Scientist: The target is the Activator of Hsp90 ATPase homologue 1/2-like C-terminal domain-containing protein from Lysobacter.

Target sequence: MTFDGPSTADTASSDRTTHRVDDHSITLRRVLNAPRELVFAAWTDPVQVAKWWGPHGFNSQVRQMDVAVGRMFRICMVASDGAEYPIKGTYQEIVAPERLVYIDDWDDDSKPSQSSRVTVTFAEHGAGKTLLTLEMRFGSIAERVEAEQQEVIPGWGECFERLDALVSAH

Starting minibinder: MELLKKILKDSLRDDFNYAYAAYKLAELLEEAENGTGEDSEEERRRKIRYYAEKILYLRRKAGLGEGDEVSRELREILRRFQ

Co-folded model of the target and the binder:
Amino acid sequence: MTFDGPSTADTASSDRTTHRVDDHSITLRRVLNAPRELVFAAWTDPVQVAKWWGPHGFNSQVRQMDVAVGRMFRICMVASDGAEYPIKGTYQEIVAPERLVYIDDWDDDSKPSQSSRVTVTFAEHGAGKTLLTLEMRFGSIAERVEAEQQEVIPGWGECFERLDALVSAH
Amino acid sequence: MELLKKILKDSLRDDFNYAYAAYKLAELLEEAENGTGEDSEEERRRKIRYYAEKILYLRRKAGLGEGDEVSRELREILRRFQ
């Protein structure tokens, strides 16, 4: 879906993902029914990341995840036909359990860079719930437009559905 | 399924944007066939058209033929879901 969808987005429950587009950024938000420590762990544990990272139709393999500032993660999204779409991120800031910042890009030197600065925050939202916010910040309006054309909004929305299902089962 | 395999046979499958659009179109077509999914029929039709047009656009941008079998099948989908 546009992200996931949704035809009834305007009146949807608080657990649906919403988004906002600004000149140099795209921001997604979702309330998750799990405390922020569990949600943060899902972002920083390679076993969990492999279960939720990727839009529908893709399953991820975590090839590297060194959760420390200046170190990297490498995740390969694998389509059902075996095609590989590797990505990487370099951690810029880690403040457990409330914030992660990384610079993303394709993990493929043959592709033009499509990098953004991603800020993920995990705010308490009532008892046992988390307001997850993901902001992608781009170096130009043109790069932000290109990201929209690359479907990052529905793609991340599908990831957040998988994440929600994973953490809510606890 | 058959169309998805045809769409993904060429080198454009290495472009994630192209692959994602292909998988999304296949999912939406299956939902249309089975009457499943959360979208209304109107919203599903709009999304099917969007992703079919996106795949056609990406193929043209890459210099792939407008008269090839994949392009003709995508245009048939656009007619079916007007």

Colleague: All structures and outcomes here are computed predictions, and real binding may differ.

Scientist: What does N17V do in the binder's second helix?

Colleague: Predicted affinity is much higher. N17 lies against the target's Q150, while valine reaches both Q150 and E151. A compact nonpolar group probably suits the carbon portions of those side chains better than an amide. This becomes the baseline.

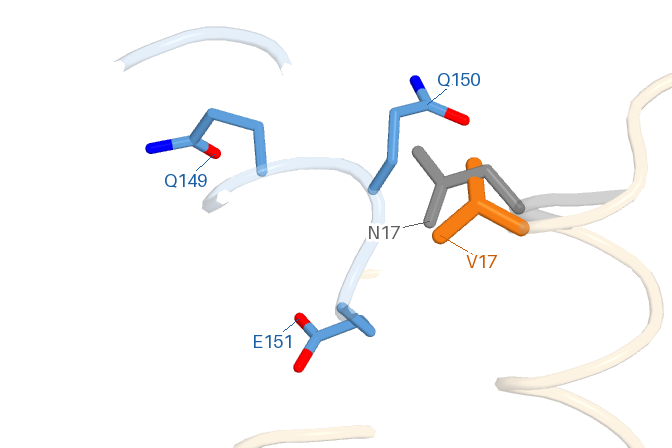
N17V beside target Q149, Q150 and E151, with the old side chain gray, the new one orange and target residues blue. Each close-up shows one of several predicted models, with close polar atoms joined by dashes; the description keeps to bonds found in a majority of the models.

Scientist: And D15W with K61M?

Colleague: Predicted affinity decreases sharply. The binder's loop residue D15 only grazes target Y85 and Q150, and tryptophan just brushes Y85. Position 61 has no lasting target contact either way, so the contacts don't explain the loss.

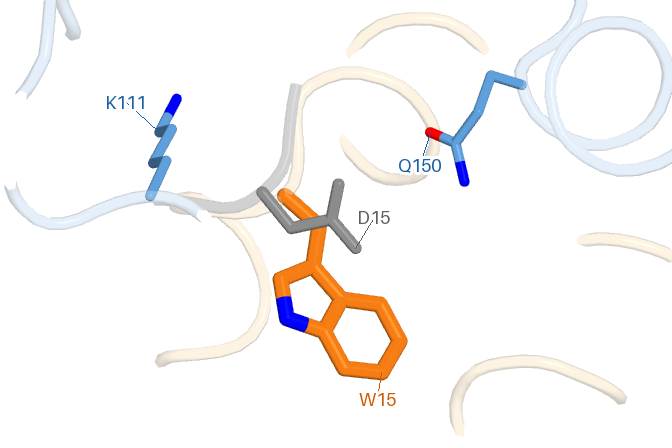
D15W near target K111 and Q150.

Scientist: How about Y23T and K24N in the second helix?

Colleague: They are predicted to weaken binding. The binder's Y23 rests on target F58 and A79 and hydrogen-bonds to D81, while K24 forms a salt bridge with target E158. The shorter replacements lose these interactions, with threonine skimming H56 and G57 and asparagine hardly reaching E158. Either loss could matter.

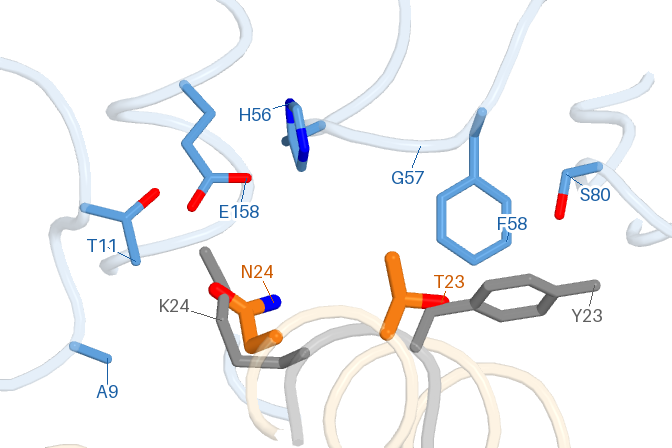
Y23T and K24N with target H56, G57, F58, S80 and E158.

Scientist: What about L12G in the binder's loop?

Colleague: Predicted affinity is about the same. Neither residue holds a contact with the target, and the binder's Y23 trades a hydrogen bond to target D81 for one to the S80 backbone. The baseline keeps leucine.

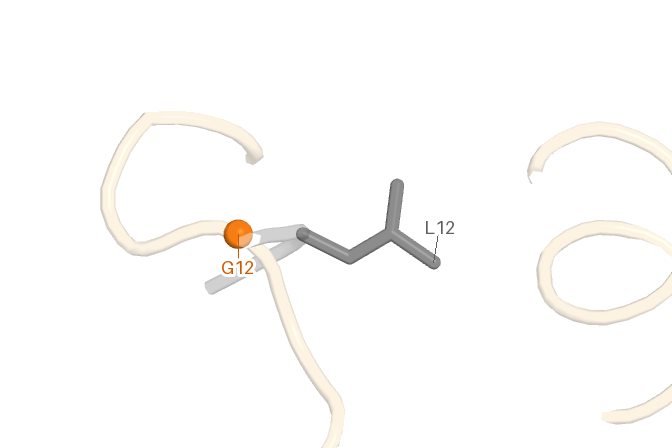
L12G, with no target residue close enough to draw.

Scientist: Suppose we combine D15N and V17A.

Colleague: That candidate is inferior by the score. Alanine keeps target Q150 but loses E151, and N15 retains only a faint touch on Q150. Alanine may fill the space too poorly, though removing the charge at 15 could also contribute.

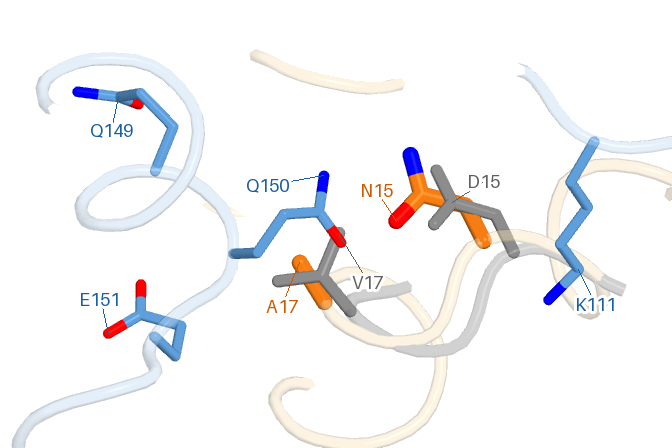
V17A and D15N near target K111, Q150 and E151.

Scientist: What happens with R13W and K54N?

Colleague: Predicted affinity is far lower, and the binder can't be placed reliably. In the baseline, its R13 backbone hydrogen-bonds to target Y85. K54, in the third helix, hydrogen-bonds to the target's Q149 backbone and forms a salt bridge with E151. Neutral asparagine cannot make that bridge, but tryptophan may share the blame.

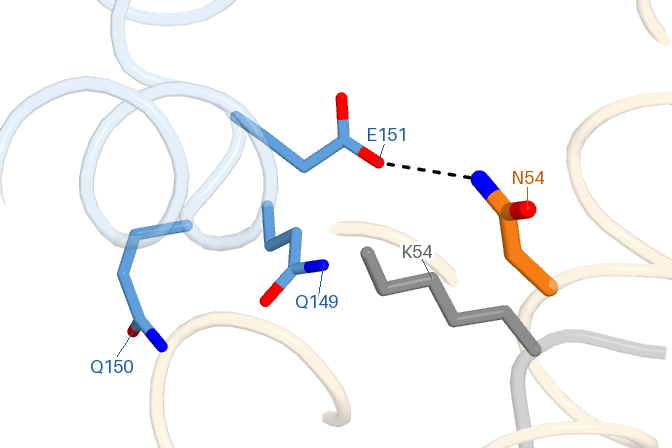
K54N beside target Q149, Q150 and E151.

Scientist: And K54R alone?

Colleague: It is predicted to weaken binding greatly. Arginine preserves the hydrogen bond and salt bridge, but leans on target Q149 rather than E151. That small difference hardly explains the drop, though it suggests lysine's shape matters as well as its charge.

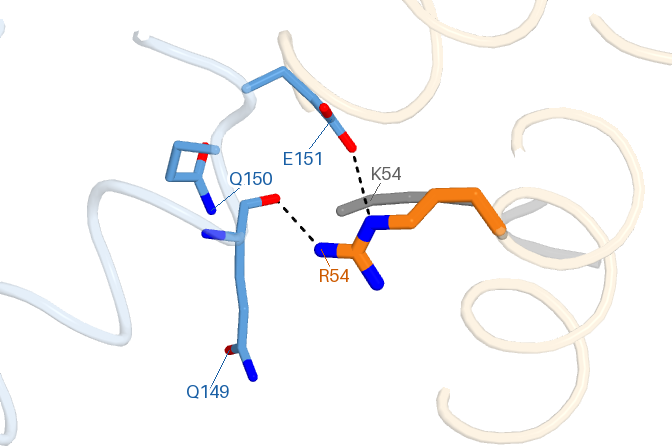
K54R beside target Q149, Q150 and E151.

Scientist: What do D14M and F16Y give?

Colleague: Predicted affinity increases. Methionine keeps the loop's backbone hydrogen bond to target K111. Tyrosine, in the second helix, stays among the target's hydrophobic F58, M77, Y85 and W106, though it leaves P55. Elsewhere, binder Y23 gains contact and a hydrogen bond with target S80, while V17 loses target E151. Neither mutation can be credited alone, and both enter the baseline.

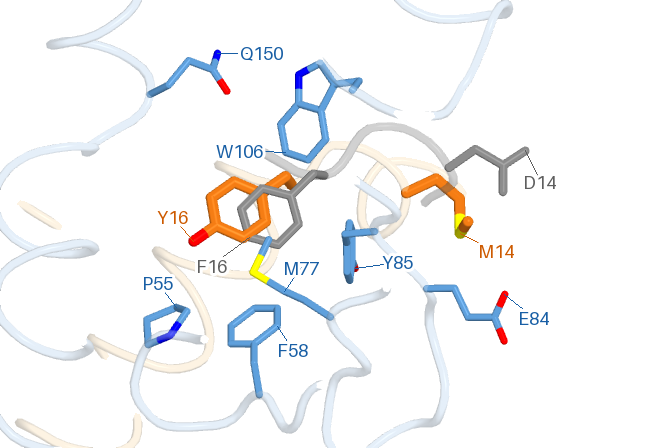
F16Y and D14M with target P55, F58, M77, Y85 and W106.

Scientist: How does V17Y with E27L fare?

Colleague: It is far inferior by the score. Y17 adds contact with target W106 and a hydrogen bond to Q150. L27 still touches target H56 and removes a negative charge near E158, but loses glutamate's hydrogen bond to H56. Binder K54 also stops resting against target E151. Crowding at 17 or the lost bond may outweigh the added contacts.

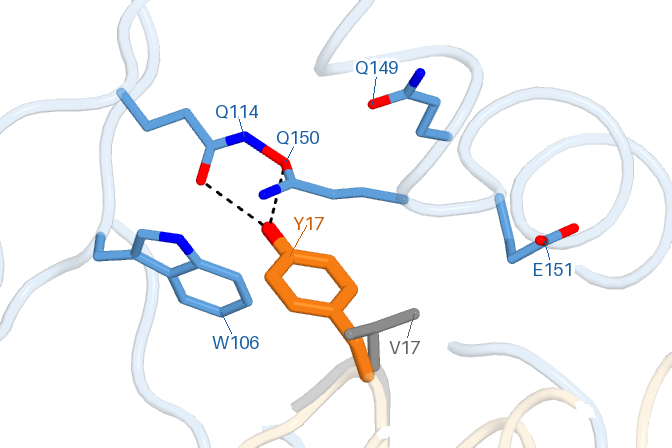
V17Y among target W106, Q114, Q150 and E151.

Scientist: What about Y50F in the third helix?

Colleague: Predicted affinity is lower. Y50 hydrogen-bonds to target E151 and lies along F3, P6, S7 and T8. Phenylalanine keeps only its packing against E151, so the hydroxyl probably helps hold the ring in place.

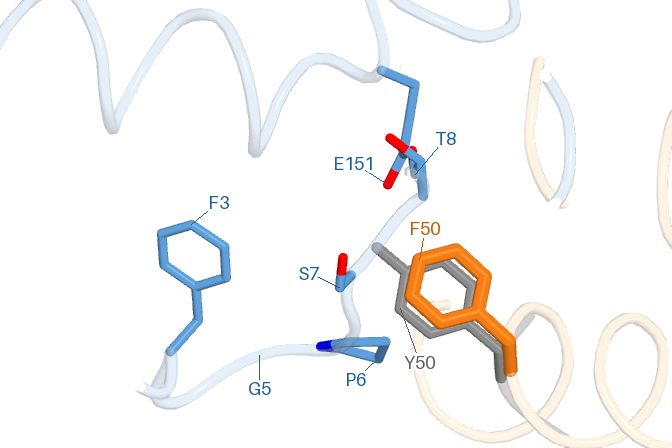
Y50F with target F3, P6, S7, T8 and E151.

Scientist: And D15S together with A19Q?

Colleague: Predicted affinity decreases steeply, leaving no trustworthy binding arrangement. The baseline's A19, in the second helix, sits against target Y85, which D15 only brushes. Glutamine may be too large there. However, every candidate altering D15 has fared worse, always with a second mutation, so the cause is unresolved.

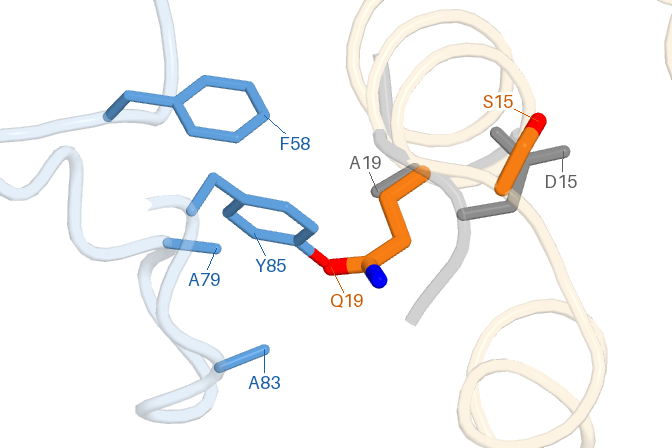
D15S and A19Q laid onto the baseline's pose, near target F58, A79, A83 and Y85.

Scientist: What does E38Q do?

Colleague: Predicted affinity is essentially unchanged. This binder loop residue loses a glancing contact with target S14, and A19 slips off target Y85. The charge seems unimportant, and the baseline stays.

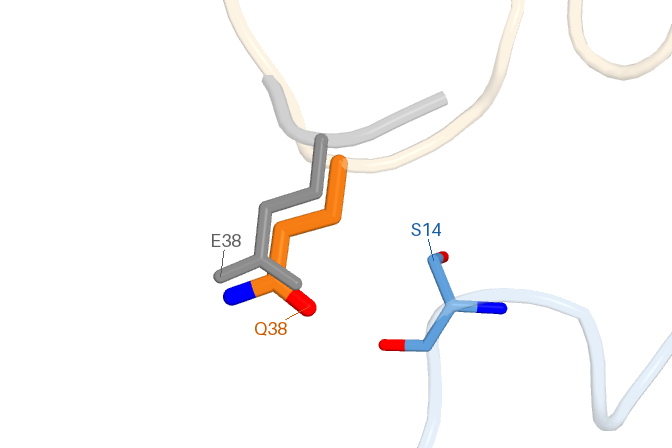
E38Q near target S14.

Scientist: How about Y16M?

Colleague: The mutation is predicted to weaken binding. Methionine touches the same hydrophobic patch and adds target P55, but the binder shifts. Its L8 and S11 gain target D81 and V17 regains E151, while R13 loses a salt bridge to D81 and both R13 and A19 lose Y85. A rigid ring probably seats the helix better than a flexible chain.

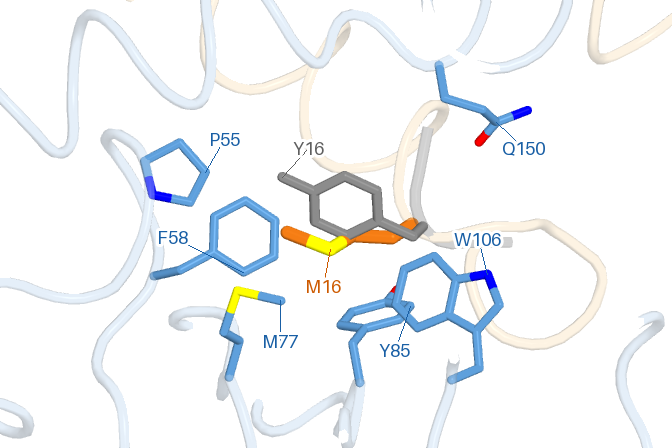
Y16M among target P55, F58, M77, Y85 and W106.

Scientist: What follows from Y20H and E53Q?

Colleague: Predicted affinity is much lower. H20, in the second helix, keeps tyrosine's contact with target P55 and hydrogen bond to E158, but exchanges E151 for F58. Q53, in the third, loses glutamate's contact with target F3. The binder shifts, and despite gains at Y16 and Y23, its A19 leaves Y85 and its K54 loses the Q149 bond and E151 packing. Either mutation might cause the shift.

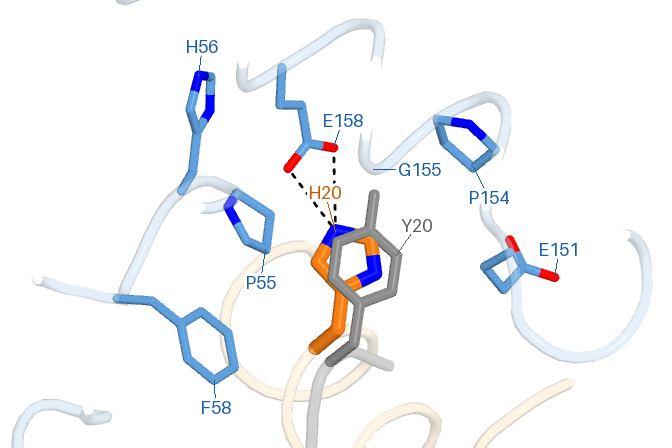
Y20H with target P55, F58, E151 and E158.

Scientist: And R46G in the third helix?

Colleague: The two designs are about level by the score. Neither residue engages the target consistently, which likely explains the tolerance. Arginine stays.

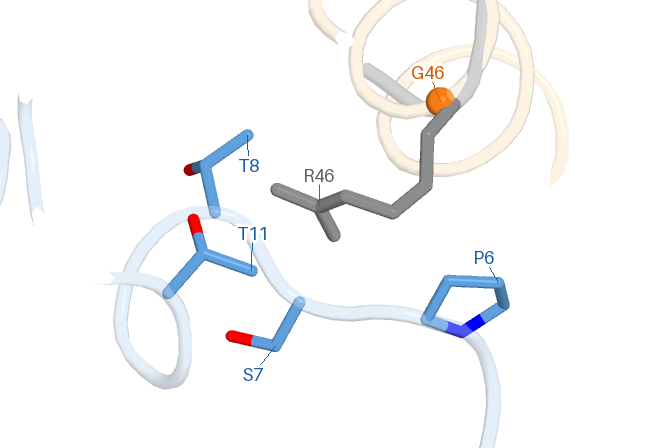
R46G near target P6, S7, T8 and T11.

Scientist: What about Y23F?

Colleague: Predicted affinity decreases. The ring still rests on target F58 and A79, but loses contact with S80 and the hydrogen bonds to the S80 and D81 backbone. The hydroxyl evidently contributes something the ring alone cannot.

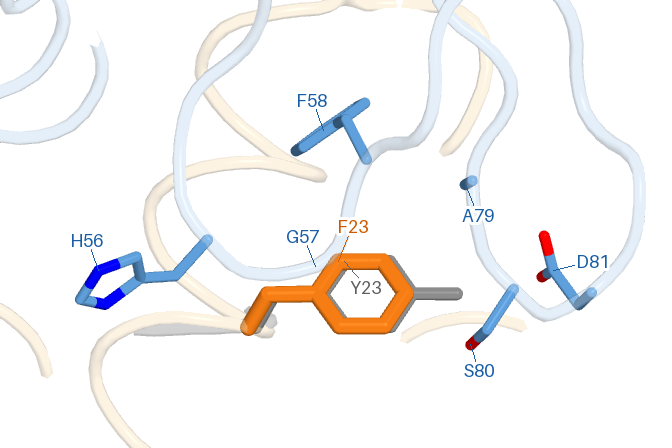
Y23F with target F58, A79, S80 and D81.

Scientist: Which design is best overall?

Colleague: The one carrying N17V, D14M and F16Y. Its predicted affinity is far higher than the starting design's, and its interface is modelled with confidence.

Its sequence is: MELLKKILKDSLRMDYVYAYAAYKLAELLEEAENGTGEDSEEERRRKIRYYAEKILYLRRKAGLGEGDEVSRELREILRRFQ

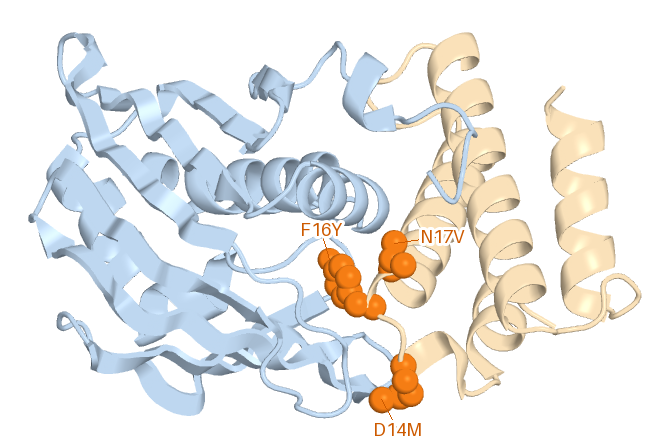
The final complex, with the target pale blue, the binder pale orange and side chains that differ from the start as orange spheres.

Scientist: So what does this target want from a binder?

Colleague: The predictions favor an aromatic ring at binder position 16, against target F58, M77, Y85 and W106, and compact valine at 17, beside Q150. They favor tyrosines at 23 and 50, whose hydroxyls reach the target's S80–D81 backbone and E151 respectively, and lysine at 54, engaging Q149 and E151.

Evidence from paired mutations is less direct, but supports keeping the binder's small A19 against target Y85, Y20 and K24 facing E158, and E27 at H56. The backbone of binder residues 13 and 14 bonds to target Y85 and K111, while positions 12, 38 and 46 tolerate the changes tried.

Avoid removing the hydroxyls at 23 and 50, or putting methionine at 16 or arginine at 54. Be wary of altering D15 or adding bulk at 17 and 19, and don't assume that extra contacts mean higher predicted affinity.